# A minibinder for the bacterial regulatory protein ArsR

Target, ArsR: MSPRRSSPKPQAKAKIFAALGDETRLSLLVRLSDGQRQSIAQLTEGSKLTRQAVTKHLRILERVRIVHSTRAGRESLFEFNPKPLDELKRYLDLVSERWDQTLSRLKSFVEINEE

Starting binder: MYKNVIINLVKLGKEAEAIFAKFQKRIDDAIGSGLPRNSKEGKKLVKDLAEARNKVKKKLEKTVKKLKKEEAIAAAQ

The two are predicted to dock like this:
């Protein structure tokens, strides 16, 4: 249900948070977070997914730069990049600020009442 | 090791958004129905939201402290 009057624009969900919202993608990222580079074949072998599905998930993670690939012979090796974790932290700070604002508005609505 | 930091940040984000969406619906319904000010239900909404927010905020602070530690270790290498 939408608010009945204009409110501050909803904050856009951070692309990094959306990319990590899928449990399968998160699992692949966690496997890469050990610091070892891995191929699509290696990541597929350790999962219940097809090679095509793993490839799709890795490209999504690559789009938000939390993994990157390098060529090693005929294969691409994927590697964890921790830099975007700062973006995820900043997003959570923004969510916390939105909570504080909503709580403040609710308190004003609820607690301003003289009968 | 970033594994636990990644898991905890994502878990906290999902928790925060789910809680916020749940309470947003309750808040919208209450305002739309003309919830009496100073009502027991309104005060309960404020209390429940504040408690949920405080729990998530404490977990976030702990996870951010760990993230800073991992970043410092990585920078030293």
């Amino acid at each position: 249900m939408s608010p009945r009057r204009s409110s501050p624009k909803p904050q856009a969900k951070a692309k990094i948070f959306a990319a990590l919202g899928d449990e399968t993608r998160l699992s692949l990222l966690v496997r890469l977070s050990d610091g070892q580079r891995q191929s699509i074949a290696q990541l597929t072998e350790g999962s219940k997914l097809t090679r095509q599905a793993v490839t799709k998930h890795l490209r999504i993670l690559e789009r938000v730069r939390i993994v990157h690939s390098t060529r090693a012979g005929r294969e691409s090796l994927f590697e964890f990049n921790p830099k975007p974790l700062d973006e995820l932290k900043r997003y959570l700070d923004l969510v916390s600020e939105r909570w504080d604002q909503t709580l403040s508005r609710l308190k004003s609505f609820v607690e301003i009442n003289e009968e | 090791m970033y594994k636990n930091v990644i898991i905890n940040l994502v878990k906290l984000g999902k928790e925060a958004e789910a809680i916020f969406a749940k309470f947003q619906k309750r808040i919208d319904d209450a305002i739309g129905s003309g919830l009496p000010r100073n009502s027991k239900e309104g005060k309960k909404l404020v209390k429940d939201l504040a408690e949920a927010r405080n729990k998530v905020k404490k977990k976030l602070e702990k996870t951010v402290k760990k993230l800073k530690k991992e970043e410092a270790i990585a920078a030293a290498q």

Every structure and binding outcome described here was predicted by computation, and none was measured.

## Charged side chains on the binder's helices

The first trial, Arg53Met, was predicted to preserve the affinity of the starting design, the initial incumbent. Arg53, in the binder's second helix, had rested against the target's Trp99 and formed a salt bridge with its Asp100. Methionine gave up the charge pairing but touched both residues and reached the target's Leu103. The added nonpolar contact may have offset the lost bridge. With no net gain, the mutation was not kept.

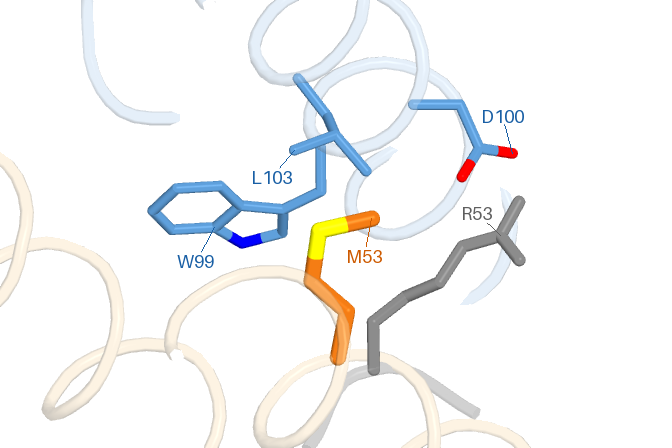
Arg53Met is shown with the old side chain in gray, the new one in orange and target residues Trp99, Asp100 and Leu103 in blue. Here and below, any dashes link polar atoms that lie close in one sampled model; some don't hold up in repeat predictions, and the text doesn't count them.

In the Asp29Leu variant, modelled binding was about as strong as in the incumbent. Neither side chain at this first-helix position made lasting contact with the target, so the added hydrophobic surface apparently had nothing to cover. Asp29 stayed.

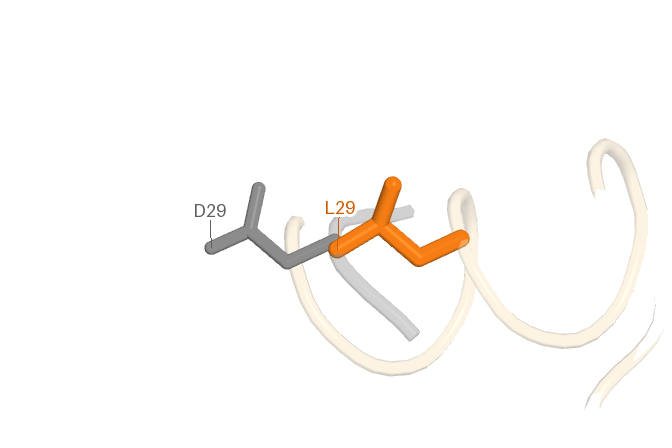
Asp29Leu is shown with the old binder laid onto the new pose and no target residue close enough to draw.

Edited by Lys43Ala, the binder was expected to hold the target about as strongly as before. Lys43, in the second helix, only grazed the target's Val110, and alanine did the same. The long, charged side chain seemed to contribute little, and the incumbent stood.

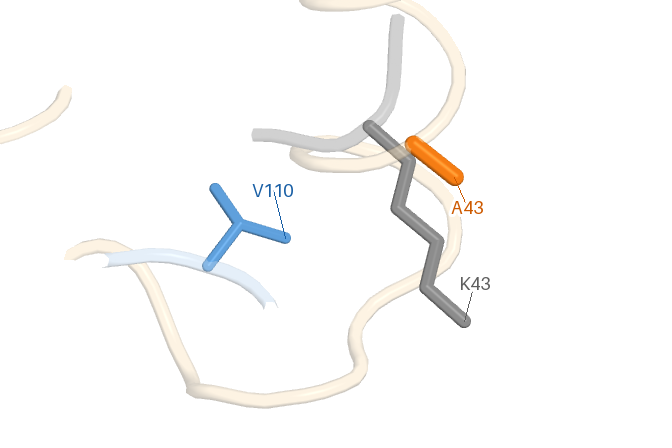
Lys43Ala is shown beside target residue Val110.

## The connecting loop and the helices on either side

Arg37Leu was a predicted regression from the incumbent. Arg37, in the loop between the binder's helices, had lain against the target's Ile112, whereas leucine met its Phe109. The neighboring binder residue, Asn38, lost its backbone hydrogen bond to the target's Val110 and bonded to the backbone of target Asn113 instead. This rearrangement may have cost more than the new hydrophobic contact returned, and Arg37 was retained.

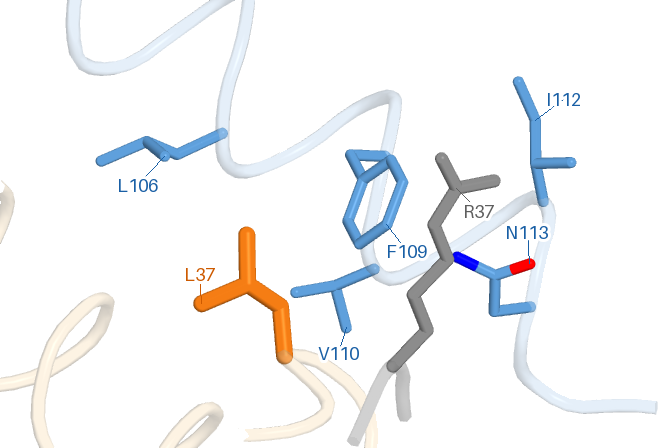
Arg37Leu is shown with target residues Leu106, Phe109, Val110, Ile112 and Asn113.

When the binder carried Ile7Phe, its computed affinity fell. Ile7, in the first helix, touched the target's Val30. The ring kept that contact and added the target's Leu26, but the binder's Glu17 lost touch with target Phe17. The bulkier residue may have disturbed the seating of the helix, and it was set aside.

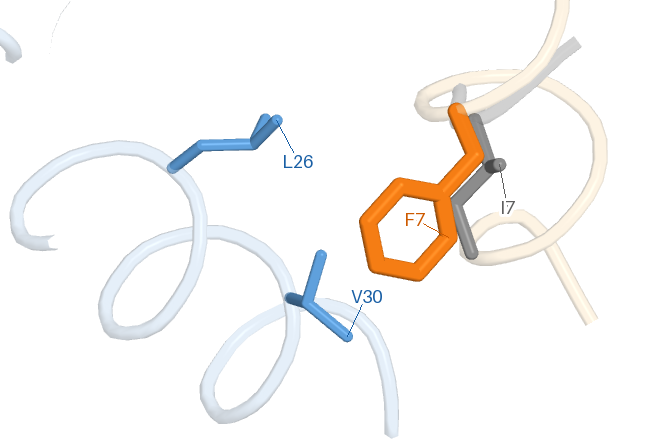
Ile7Phe is shown with target residues Leu26 and Val30.

For Val46Ile, predicted binding persisted essentially unchanged. Valine in this second-helix position already met the target's Leu106, Lys107 and Val110, and isoleucine met the same residues. The extra carbon found no new partner, and Val46 remained.

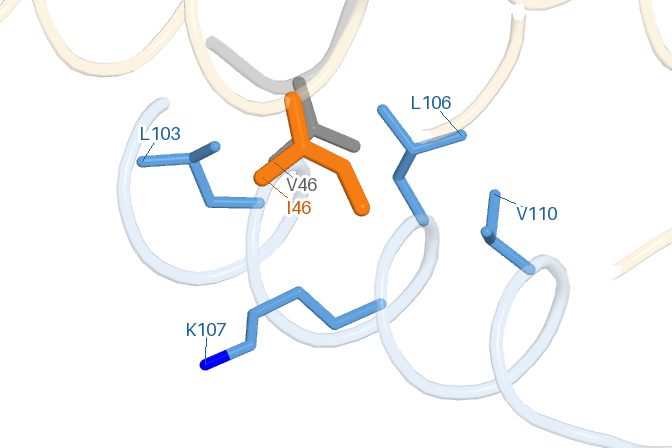
Val46Ile is shown with target residues Leu103, Leu106, Lys107 and Val110.

Variant Leu49Phe was predicted to enhance affinity. Leu49, about a turn farther along the second helix, had contacted only the target's Leu103. Phenylalanine kept that partner and extended to Trp99 and Thr102, which share a face of the target helix with it. The broad ring probably covered this largely nonpolar surface more completely than leucine could. The variant became the incumbent, and Phe49 was carried forward.

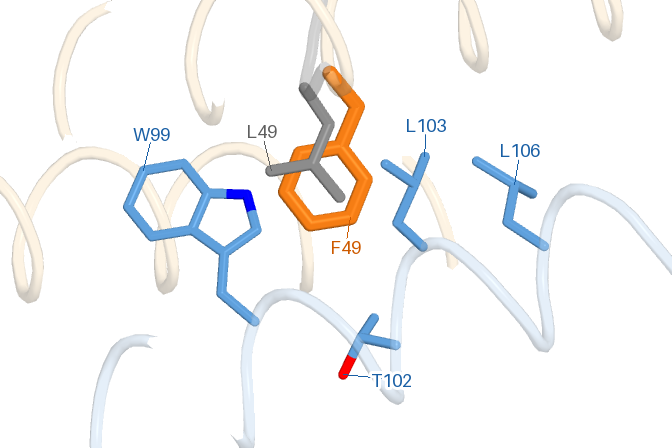
Leu49Phe is shown with target residues Trp99, Thr102, Leu103 and Leu106.

In the Lys57Arg variant, the modelled association was about as strong as in the new incumbent. Lys57, in the second helix, formed a salt bridge with the target's Asp100. Arginine preserved it and added a hydrogen bond to the target's Ser96. Such bonds must compete with water, which may explain the lack of benefit. Lysine stayed.

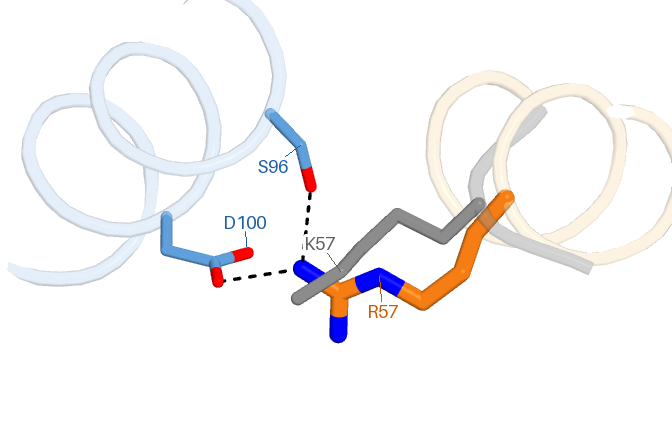
Lys57Arg is shown with target residues Ser96 and Asp100.

## Nonpolar contacts near the binder's amino terminus and on its second helix

With Leu9Phe, the binder was expected to bind about as strongly as the incumbent. Leu9, in the first helix, lay against the target's Leu88 and Leu92, and the ring also reached its Lys89. Elsewhere, binder Leu12 gained contact with target Leu92, while binder Phe20 and Arg37 parted from target Thr102 and Phe109, respectively. Gains and losses may have cancelled, and the mutation was not adopted.

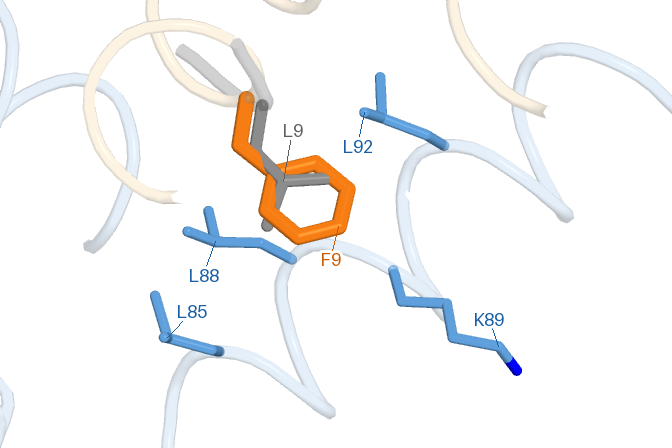
Leu9Phe is shown with target residues Leu85, Leu88, Lys89 and Leu92.

Ile6Glu was a large predicted regression from the incumbent. Ile6, in the first helix, had nestled among the target's Leu29, Phe80 and Leu85. The glutamate variant could not be placed reliably on the target, so its contacts were unknown. A likely cause was the cost of stripping water from a carboxylate to bury it among hydrophobic side chains. Ile6 was retained.

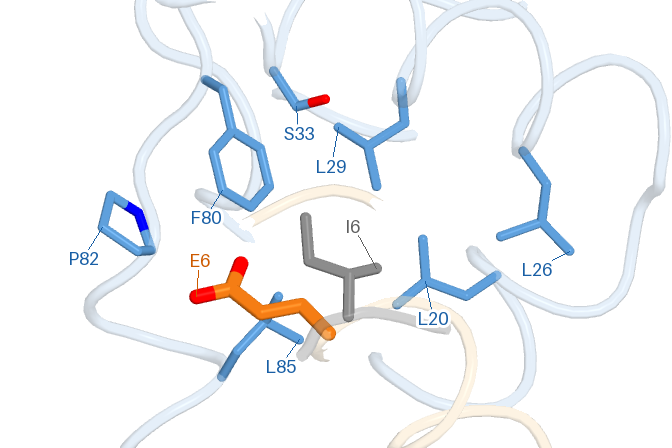
Ile6Glu is shown with target residues including Leu29, Phe80 and Leu85.

When the binder carried Val56Ile, its computed affinity held steady. Both side chains at this second-helix position touched only the target's Trp99. The small extension reached nothing new, and the incumbent stood.

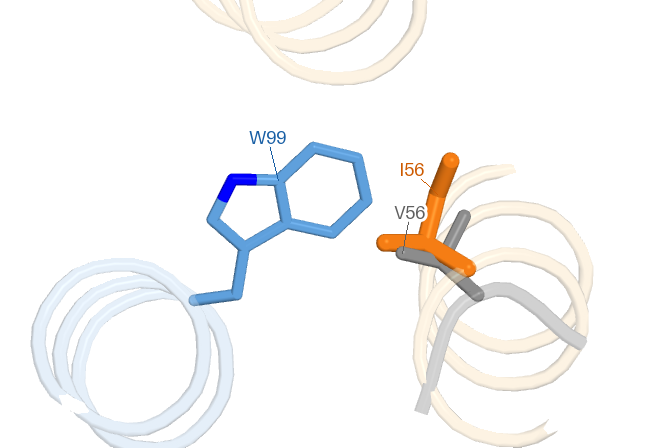
Val56Ile is shown beside target residue Trp99.

For Ile7Trp, predicted binding deteriorated relative to the incumbent. Tryptophan touched the target's Leu26 but gave up the contact isoleucine had made with its Val30, and binder Arg37 parted from target Phe109. Phenylalanine at this position had kept the Val30 contact and still fared worse, so excess aromatic bulk was the more plausible shared cause. Ile7 again remained.

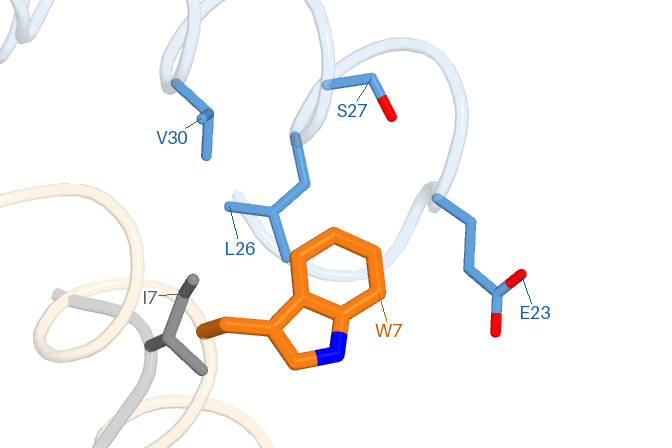
Ile7Trp is shown with target residues Glu23, Leu26, Ser27 and Val30.

Variant Tyr2Phe was predicted to preserve affinity. At the start of the first helix, either ring sat against the target's Phe80, Pro82 and Leu85. The tyrosine hydroxyl therefore appeared dispensable, but removing it brought no advantage, and Tyr2 stayed.

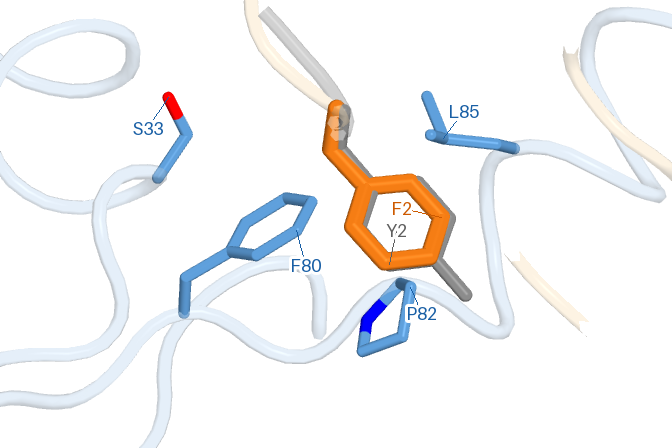
Tyr2Phe is shown with target residues Ser33, Phe80, Pro82 and Leu85.

## Around the target's Val110 and Trp99

In the Asn38Leu variant, modelled binding was weaker than in the incumbent. The binder's loop residue Asn38 had made a backbone-to-backbone hydrogen bond with the target's Val110 and touched its Asn113. Leucine lost both interactions and simply leaned on that valine. Asparagine readily adopts backbone conformations that are less favorable for leucine, so it may have helped shape the loop for the bond. The mutation was set aside.

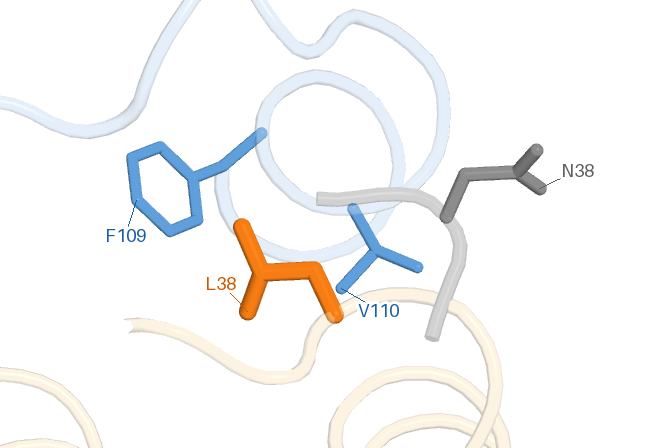
Asn38Leu is shown with target residues Phe109 and Val110, with the old binder laid onto the new pose.

Edited by Val56Phe, the binder was expected to hold the target more strongly. Valine had touched only the target's Trp99, whereas phenylalanine also reached its Leu92, Val95 and Ser96. Elsewhere, binder Glu17 gained a salt bridge with target Lys13. Since isoleucine had made no difference here, the benefit probably came from the ring's longer reach along the target helix. This variant became the incumbent, carrying Phe56 alongside Phe49.

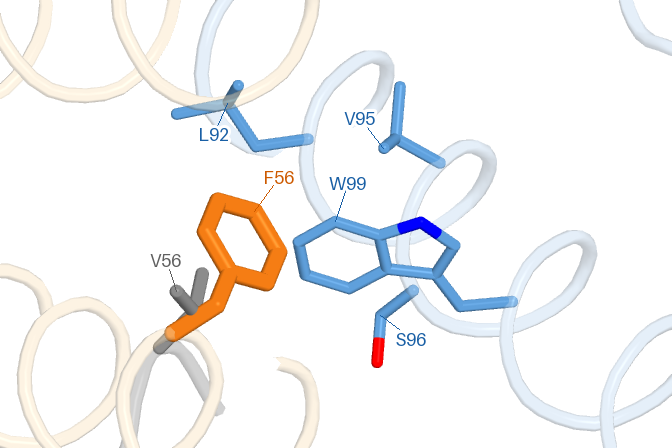
Val56Phe is shown with target residues Leu92, Val95, Ser96 and Trp99.

Ile19Leu brought no appreciable predicted change from the incumbent. Both isomers, in the first helix, rested against the target's Trp99, suggesting that the position of the branch mattered little. A salt bridge appeared between binder Lys14 and target Glu23 without evident benefit, and Ile19 was kept.

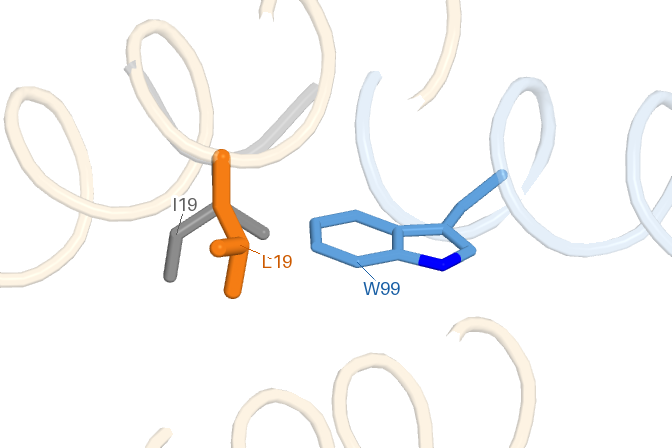
Ile19Leu is shown beside target residue Trp99.

When the binder carried Phe20Asp, its computed affinity rose. Phe20, in the first helix, had lain against the target's Arg98 and Trp99. Aspartate formed a salt bridge with that arginine and a hydrogen bond with the tryptophan, while still resting against it. The binder's Ala16 also met the tryptophan, although its Glu17 lost a hydrogen bond to target Tyr91 and its Phe56 lost contact with target Ser96. A carboxylate probably complemented the positive charge and hydrogen-bond donors here better than a ring did. The variant became the incumbent.

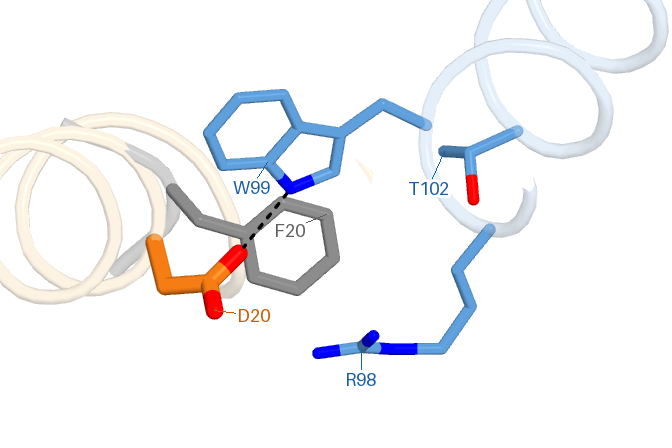
Phe20Asp is shown with target residues Arg98, Trp99 and Thr102.

## The interface as a whole

The best design overall was Leu49Phe+Val56Phe+Phe20Asp, which had a confidently modelled interface and was predicted to bind far better than the starting binder.

Final binder: MYKNVIINLVKLGKEAEAIDAKFQKRIDDAIGSGLPRNSKEGKKLVKDFAEARNKFKKKLEKTVKKLKKEEAIAAAQ

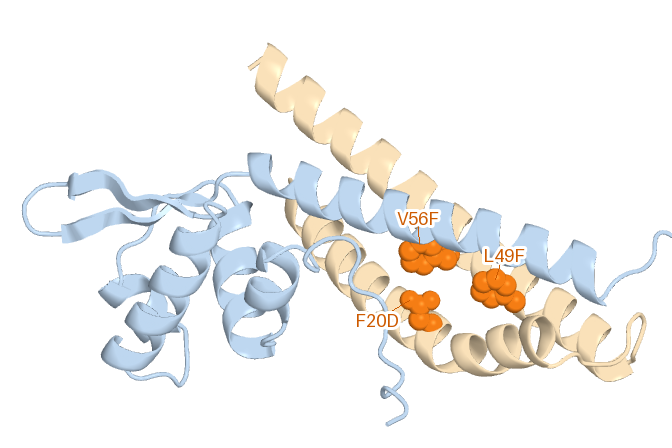
The whole final complex is shown with the target in pale blue, the binder in pale orange and the side chains that differ from the start as orange spheres.

The predictions favored a binder that surrounded the target's Trp99 with both nonpolar and polar partners. Phenylalanines at binder positions 49 and 56 covered the target helix from Leu92 to Leu103, while aspartate at binder position 20 engaged the target's Arg98 and Trp99. Branched aliphatic residues sufficed at binder positions 19 and 46. Basic residues at binder positions 53 and 57 paired with the target's Asp100, although methionine served about as well at 53.

Near the binder's amino terminus, the models favored isoleucine at positions 6 and 7, and accepted tyrosine or phenylalanine at 2 and leucine or phenylalanine at 9. In its loop, they favored keeping Arg37 and Asn38, together with the backbone hydrogen bond to the target's Val110.

The changes to avoid, by these predictions, were glutamate at binder position 6 above all, then bulky aromatic residues at 7 and leucine at 37 or 38. Added hydrophobicity improved predicted binding only where a ring extended the binder's coverage of the target helix around Trp99.